The target, a bacterial Mov34/MPN/PAD-1 family protein or one domain of it: MIELRITAASRAAIAADAVACYPEEACGFIIERAGNEEVVRVTNVQNQRHAADPKRRDARTAYSMGPEAAPILIGHDRGELTIRAIYHSHPDHDAYFSVEDYKQATVWDEPSYPNAGQLVISVRSGAVRAIKAFAWNAASREFAEITLTVE

The starting design, a 91-residue minibinder: QNEDEDKKDYEELVAAEEGLDFIDDDDDDEYQTDFVEMIKLLKLLRRLKELRDNATSETKRREYQEAYDRLEKQVDRREEQIEKILEREKQ

Modelled complex:
């Protein structure tokens, strides 16, 4: 994948979610179901995990997808929908694909959804500063920045 | 060759099924989320489907299908648990 195409409505929705969650990380999906593009916001449950184990990061610097993600993952694997992109926000940091983002996007050192784009939304002082797209490059075995096209 | 690859693949599946009951501790993040565990289950299902589809004997194909069916029941149980969580939160 060298380009991710999303609608202006989807870009607006994920930007709004990132602002609403600031200073915590937002997360969710952009999916296609029955020919329609749809944004699915997911609860970030990282603070519950941090409360249970203080060694874990809290929701300001990490995300863990809540239960709303399961139907999306299952639906994709059953062919009922397509995950076009997985998004999250970086409060008070740039839009880059970190080592932690790599860990979240892989299981057993293989990408969980190699055909989905990864969207990172930089939010600083409550405002979106950048949105960047990344995709798995199987030859280099890394997530490389790709072109994001808003239609 | 193919037999050696099939044996290796089967051993990886058994290890992965056992790993679902235990947290992998070779990583900075020792604890697994429901999201990561669901992804692990779905990746195992994909792998079993590939092994089934590429099996060269009916005995192996049936064995992989049976493992697939067992694992799919685990996915169904977890999906049901998650549906209960989502319904409770709706009120």
């Amino acid at each position: 994948m060298i380009e991710l195409r999303i609608t202006a409505a989807s870009r607006a929705a994920i930007a709004a979610d990132a602002v609403a969650c600031y200073p915590e990380e937002a997360c969710g999906f952009i999916i296609e179901r029955a020919g329609n593009e749809e944004v699915v916001r997911v609860t970030n449950v990282q603070n519950q995990r941090h409360a249970a184990d203080p060694k874990r990061r809290d929701a300001r610097t990490a995300y863990s997808m809540g239960p709303e993600a399961a139907p999306i993952l299952i639906g994709h694997d059953r062919g009922e929908l397509t995950i076009r992109a997985i998004y999250h926000s970086h409060p008070d940091h740039d839009a880059y694909f970190s080592v932690e983002d790599y860990k979240q996007a892989t299981v057993w050192d293989e990408p969980s959804y190699p055909n989905a784009g990864q969207l990172v939304i930089s939010v600083r002082s409550g405002a979106v500063r950048a949105i960047k797209a990344f995709a798995w490059n199987a030859a280099s075995r890394e997530f490389a920045e790709i072109t994001l096209t808003v239609e | 060759q193919n037999e050696d690859e099939d044996k290796k693949d089967y051993e990886e599946l058994v290890a992965a099924e056992e790993g679902l009951d235990f947290i992998d501790d070779d990583d900075d993040d020792e604890y697994q989320t429901d999201f990561v565990e669901m992804i692990k289950l779905l990746k195992l299902l994909r792998r079993l489907k590939e092994l089934r589809d590429n099996a060269t004997s009916e005995t192996k194909r049936r064995e992989y299908q049976e493992a697939y069916d067992r694992l799919e029941k685990q996915v169904d149980r977890r999906e049901e648990q998650i549906e209960k969580i989502l319904e409770r939160e709706k009120q």

The site combined a helical face of the target, bearing Pro67, Leu73, Ile74 and Asp77, with a loop carrying Val107 and Trp108. The binder met it mainly with its second and third helices. All structures and binding verdicts here came from computation, not measurement.

The first candidate changed the binder's leucine 42 to alanine and glutamate 89 to phenylalanine. Leu42, in helix 2, had rested against the target's Leu73 and Asp77, while Glu89, in helix 3, only grazed its Pro67. The pair was predicted to impair binding severely. No reliable pose emerged. Lost leucine packing was a plausible cause, though neither mutation was tested alone.

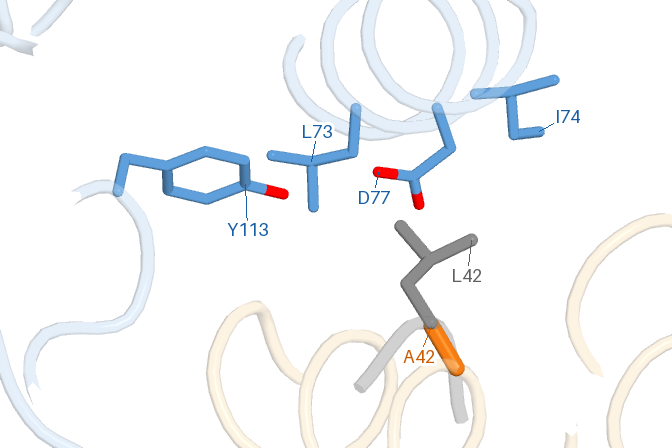
Leucine 42 to alanine near the target's Leu73 and Asp77, with the old side chain gray, the new one orange and target residues blue. The close-ups each come from a single predicted structure, whose polar contacts are dashed; the discussion ignores those that don't recur across predictions.

Methionine 38 to alanine shortened a helix 2 side chain that lay across the target's Leu73 and Ile74. Binding was predicted to suffer badly. The binder could not be placed with confidence, suggesting that a methyl group was too small to cover this hydrophobic patch.

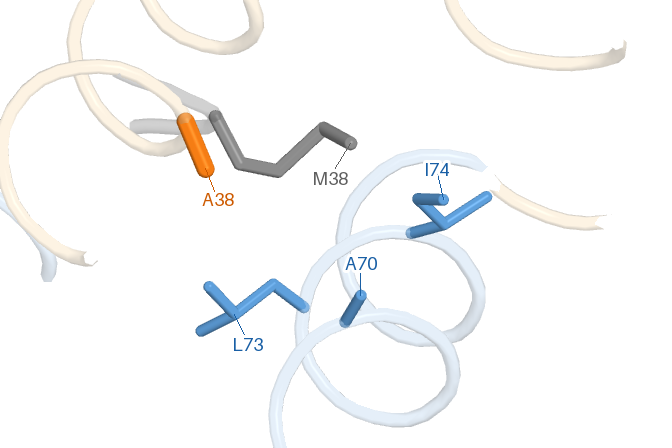
Methionine 38 to alanine beside the target's Leu73 and Ile74.

Leucine 42 to lysine came with glutamate 89 to leucine, revisiting the contacts with the target's Leu73 and Asp77 and the edge of its Pro67. This was predicted to impair binding greatly. Again there was no dependable pose. Lysine might in principle pair with Asp77, but nonpolar packing may have mattered more; the mutation at 89 left that uncertain.

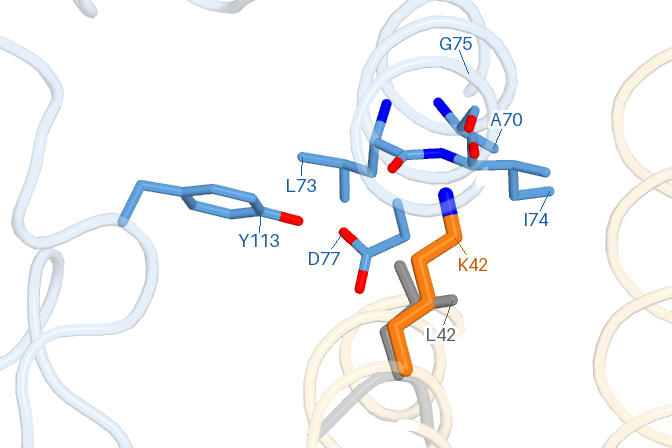
Leucine 42 to lysine, overlaid on the earlier pose, near the target's Leu73 and Asp77.

Aspartate 29 to alanine altered a binder loop residue with no steady target contact. Predicted binding stayed about level. Alanine made no lasting contact either, so the starting design remained the running best.

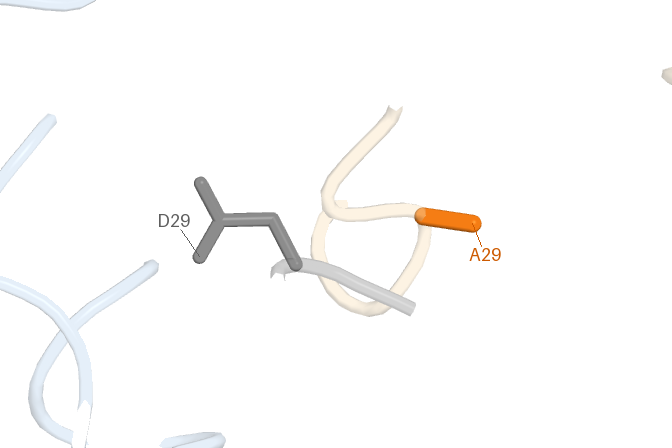
Aspartate 29 to alanine, the old binder overlaid on the new pose, with no target residue nearby.

Isoleucine 82 to alanine trimmed a helix 3 residue that touched the target's Pro67 and Ala70. It was predicted to improve binding and became the running best. Ala82 kept only the Pro67 contact, but the binder's loop engaged: Glu30 met the target's Gln48, and Tyr31 lay against Gly66 and formed a backbone hydrogen bond to Gln48. Helix 2 gave up some contacts, including a hydrogen bond to the backbone of the target's Val107. The smaller side chain probably let the binder settle differently.

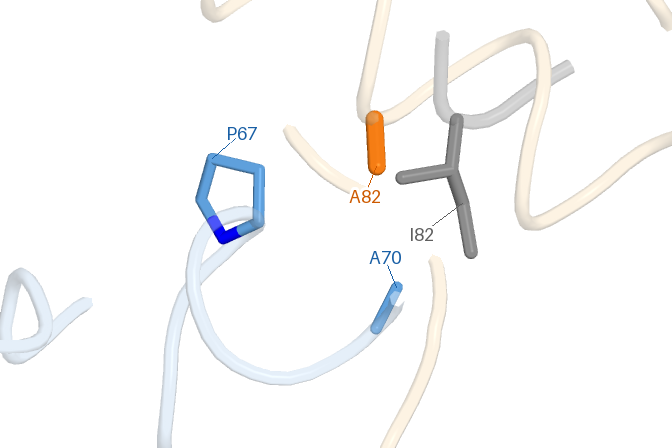
Isoleucine 82 to alanine beside the target's Pro67 and Ala70.

In helix 3, lysine 60 to alanine removed a charge that lay away from the interface. The prediction for binding hardly moved, and alanine likewise stayed clear of the target.

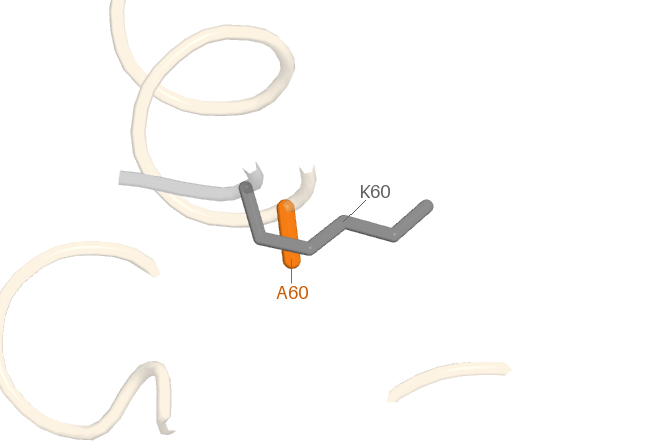
Lysine 60 to alanine, with no target residue in range.

Leucine 44 to methionine and arginine 46 to asparagine were made together in helix 2. Leu44 had leaned on the target's Trp108, and Arg46 had formed a salt bridge with its Asp77. The combination was predicted to improve binding, and both mutations joined Ala82 in the running best. Met44 still touched Trp108, and Asn46 hydrogen-bonded to Asp77. The binder's Val36 and Ile39 gained packing on the target's Gln104 and Leu73, respectively, while its Lys43 left Trp108. Helix 2 may have seated better, though this comparison could not divide the credit.

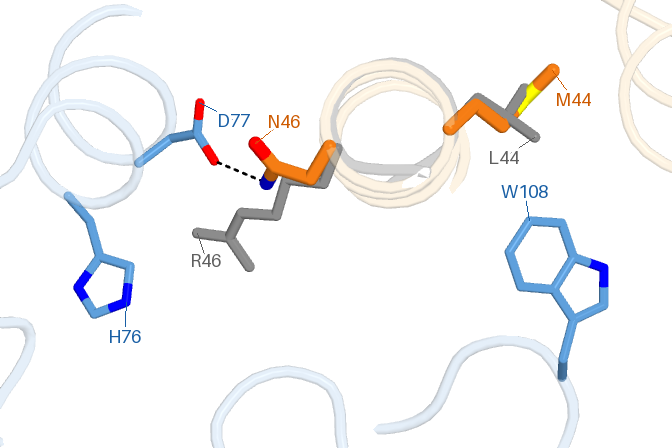
Leucine 44 to methionine and arginine 46 to asparagine, with the target's Trp108 and Asp77.

Another candidate combined glutamate 12 to arginine with phenylalanine 35 to isoleucine. Glu12, in helix 1, had no stable partner on the target, whereas Phe35, in helix 2, nestled against its Phe29, Met65 and Leu73. These were predicted to impair binding. Arg12 found no partner, Ile35 no longer reached Phe29, and the binder's Ile39 lost the target's Leu73. Isoleucine was probably too short to stand in for the aromatic ring.

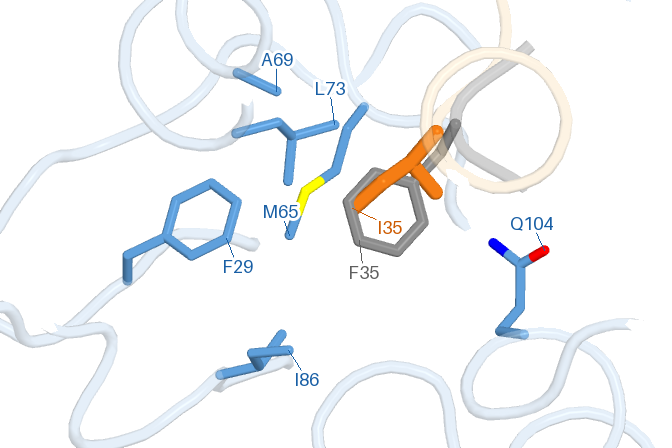
Phenylalanine 35 to isoleucine among the target's Phe29, Met65 and Leu73.

Tyrosine 31 to asparagine replaced a loop residue that covered the target's Gly66 and Pro67 and made backbone hydrogen bonds to its Gln48 and Arg49. Weaker binding was predicted. Asn31 held no steady contact, and the binder's Glu30, Thr33 and Val36 lost contacts too, although Phe35 gained the target's Ala69. The ring seemed to anchor the loop, positioning its backbone for hydrogen bonding.

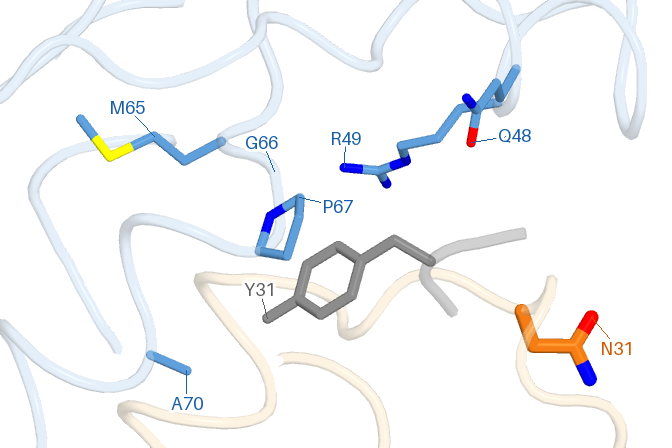
Tyrosine 31 to asparagine near the target's Gln48, Arg49, Gly66 and Pro67.

Glutamate 12 to arginine was then tried alone, at a position still off the interface. It was predicted to leave binding essentially unchanged. Arg12 again stayed out of contact, which pointed to the Phe35 replacement as the cause of the earlier loss.

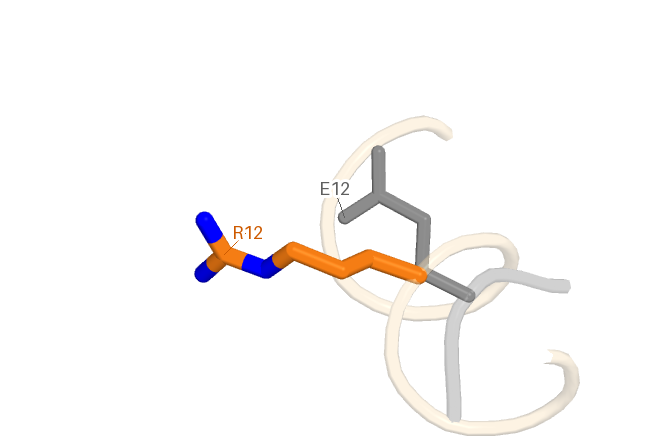
Glutamate 12 to arginine, with no target residue close by.

Valine 14 to leucine accompanied lysine 43 to phenylalanine. Val14, in helix 1, made no lasting target contact; Lys43, in helix 2, ran along the target's Val107 and Ser112. Together they were predicted to impair binding. Leu14 remained uninvolved, while Phe43 shifted to the target's Trp108, and the binder's Tyr31, Val36 and Ile39 each lost an interaction. The rigid ring may have disturbed the pose, but it was not tested separately.

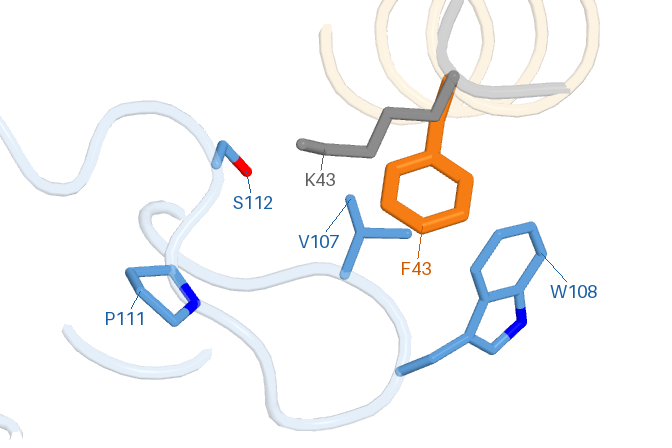
Lysine 43 to phenylalanine beside the target's Val107, Trp108 and Ser112.

Glutamate 30 to proline changed a loop residue that both touched and hydrogen-bonded to the target's Gln48. The model predicted impaired binding. Pro30 made no stable contact, and the binder's Tyr31 moved from the target's Gly66 and Pro67 to Val45 and Gln48, losing its backbone bond to Gln48. Proline lacks a polar side chain and restricts the backbone, so it likely reshaped the loop.

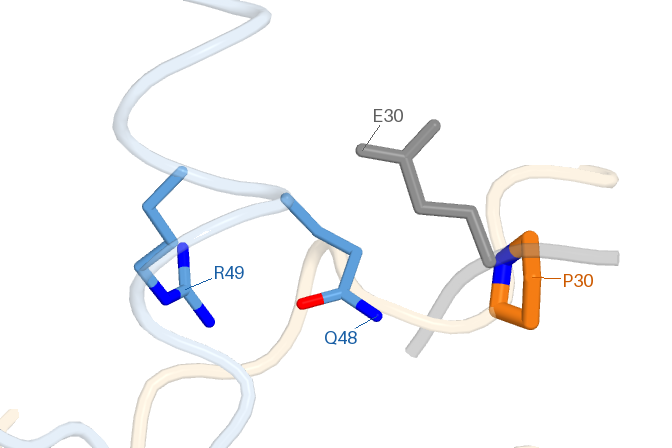
Glutamate 30 to proline near the target's Gln48 and Arg49.

Glutamine 32 to tyrosine was paired with arginine 47 to lysine. Gln32, in the loop, just brushed the target's Arg49, and Arg47, in helix 2, had no regular contact. Predicted binding declined. Lys47 stayed free, while Tyr32 settled on the target's Gly66 and Pro67, and the binder's Asp34 gained a salt bridge to Arg49. However, Tyr31 lost its backbone bonds and Glu30 its packing. The new ring may have competed with Tyr31 for one surface.

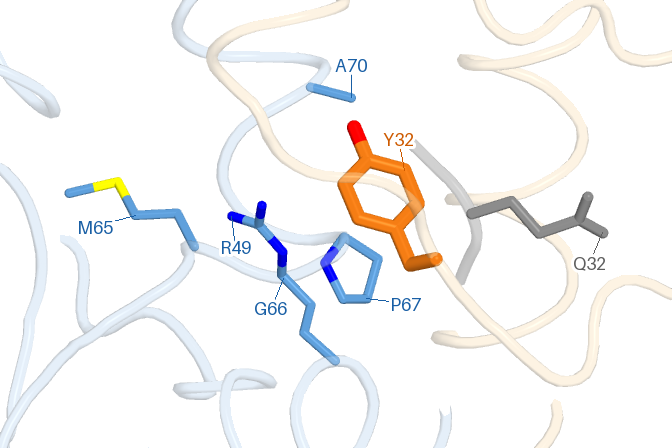
Glutamine 32 to tyrosine near the target's Arg49, Gly66 and Pro67.

Methionine 38 to glutamate returned to the residue covering the target's Leu73 and Ile74. This mutation was predicted to impair binding. Glu38 retained only Leu73. A carboxylate is costly to bury against hydrocarbon, and, as with alanine, the patch probably lacked enough nonpolar cover.

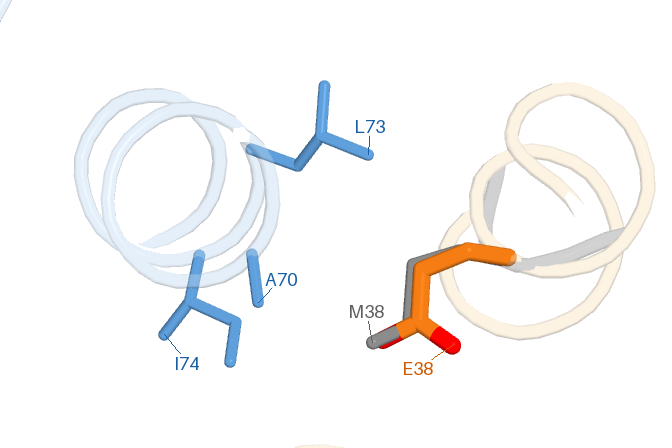
Methionine 38 to glutamate beside the target's Leu73 and Ile74.

Lysine 7 to glutamate reversed a helix 1 charge outside the interface. No real change in binding was predicted, and Glu7 gained no target partner.

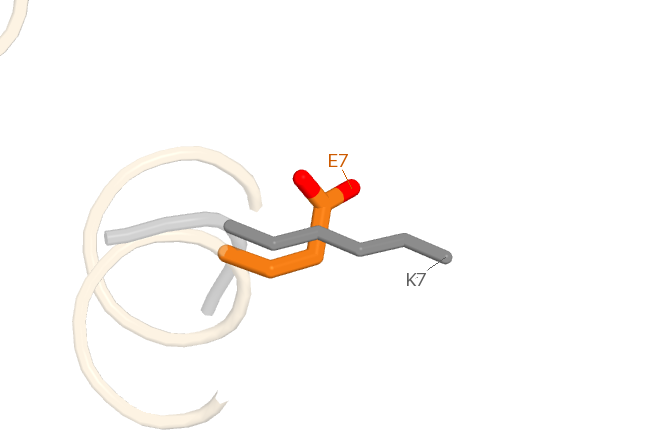
Lysine 7 to glutamate, with no target residue within reach.

Asparagine 46 to arginine restored the original residue where Asn46 had hydrogen-bonded to the target's Asp77. With Met44 retained, the reversal was predicted to impair binding. The salt bridge returned, as did the contact between the binder's Lys43 and the target's Trp108. Asparagine thus appeared to have contributed to the earlier gain, although the contacts did not explain why.

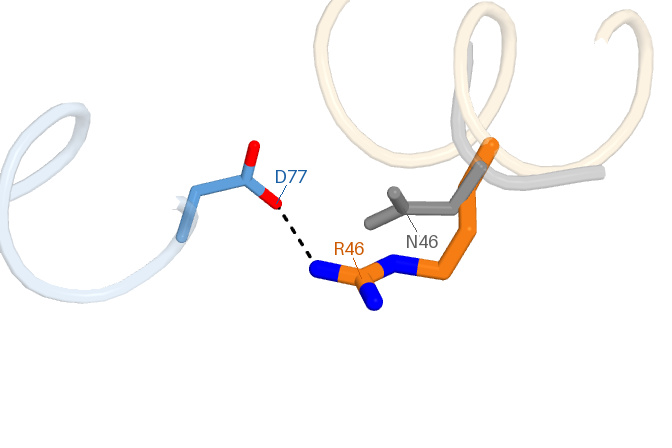
Asparagine 46 to arginine facing the target's Asp77.

Valine 75 to arginine lengthened a helix 3 residue that only skimmed the target's Ile74. Binding was predicted to be much the same, and the mutation was not kept. Arg75 packed against Ile74 but approached the target's Arg78, so repulsion may have offset the added contact.

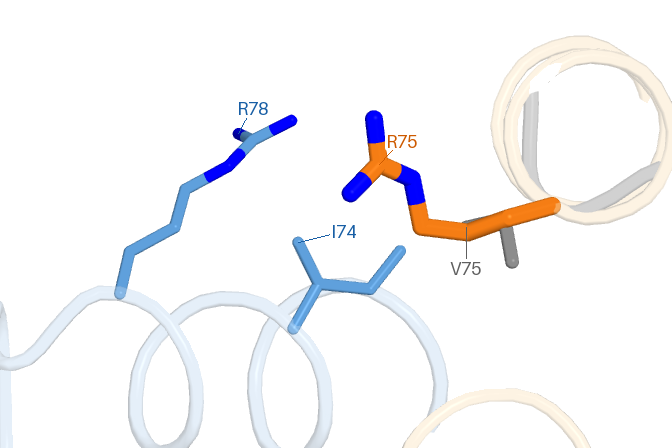
Valine 75 to arginine near the target's Ile74 and Arg78.

The best design overall carried isoleucine 82 to alanine, leucine 44 to methionine and arginine 46 to asparagine. It had a confidently modelled interface and was predicted to bind far better than the start.

Its sequence: QNEDEDKKDYEELVAAEEGLDFIDDDDDDEYQTDFVEMIKLLKMLNRLKELRDNATSETKRREYQEAYDRLEKQVDRREEQAEKILEREKQ

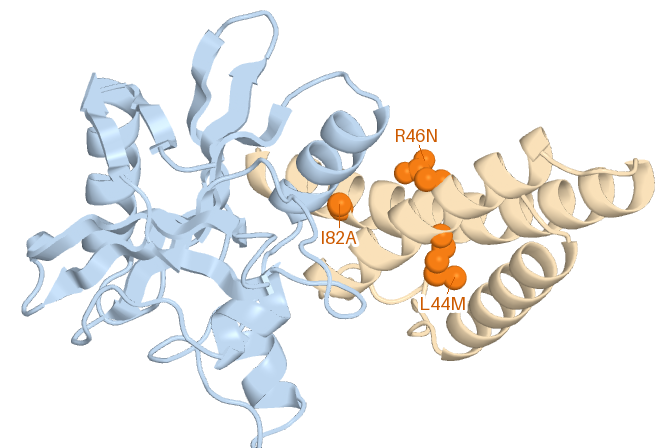
The final complex, with the target pale blue, the binder pale orange and the changed side chains as orange spheres.

For this target, the predictions favored a hydrophobic helix 2: an aromatic ring at binder position 35 reaching the target's Phe29, a long nonpolar residue at 38 over Leu73 and Ile74, and probably leucine at 42. They preferred a small residue at 82 against the target's Pro67, and asparagine over arginine at 46 opposite its Asp77. Met44 fitted against the target's Trp108, though its own benefit was not established. In the binder's loop, they favored Glu30 and Tyr31, holding the target's Gln48, Arg49, Gly66 and Pro67. They argued against shrinking or charging position 38, proline at 30 and, less certainly, aromatic rings at 32 or 43. Charge changes away from the interface made little predicted difference.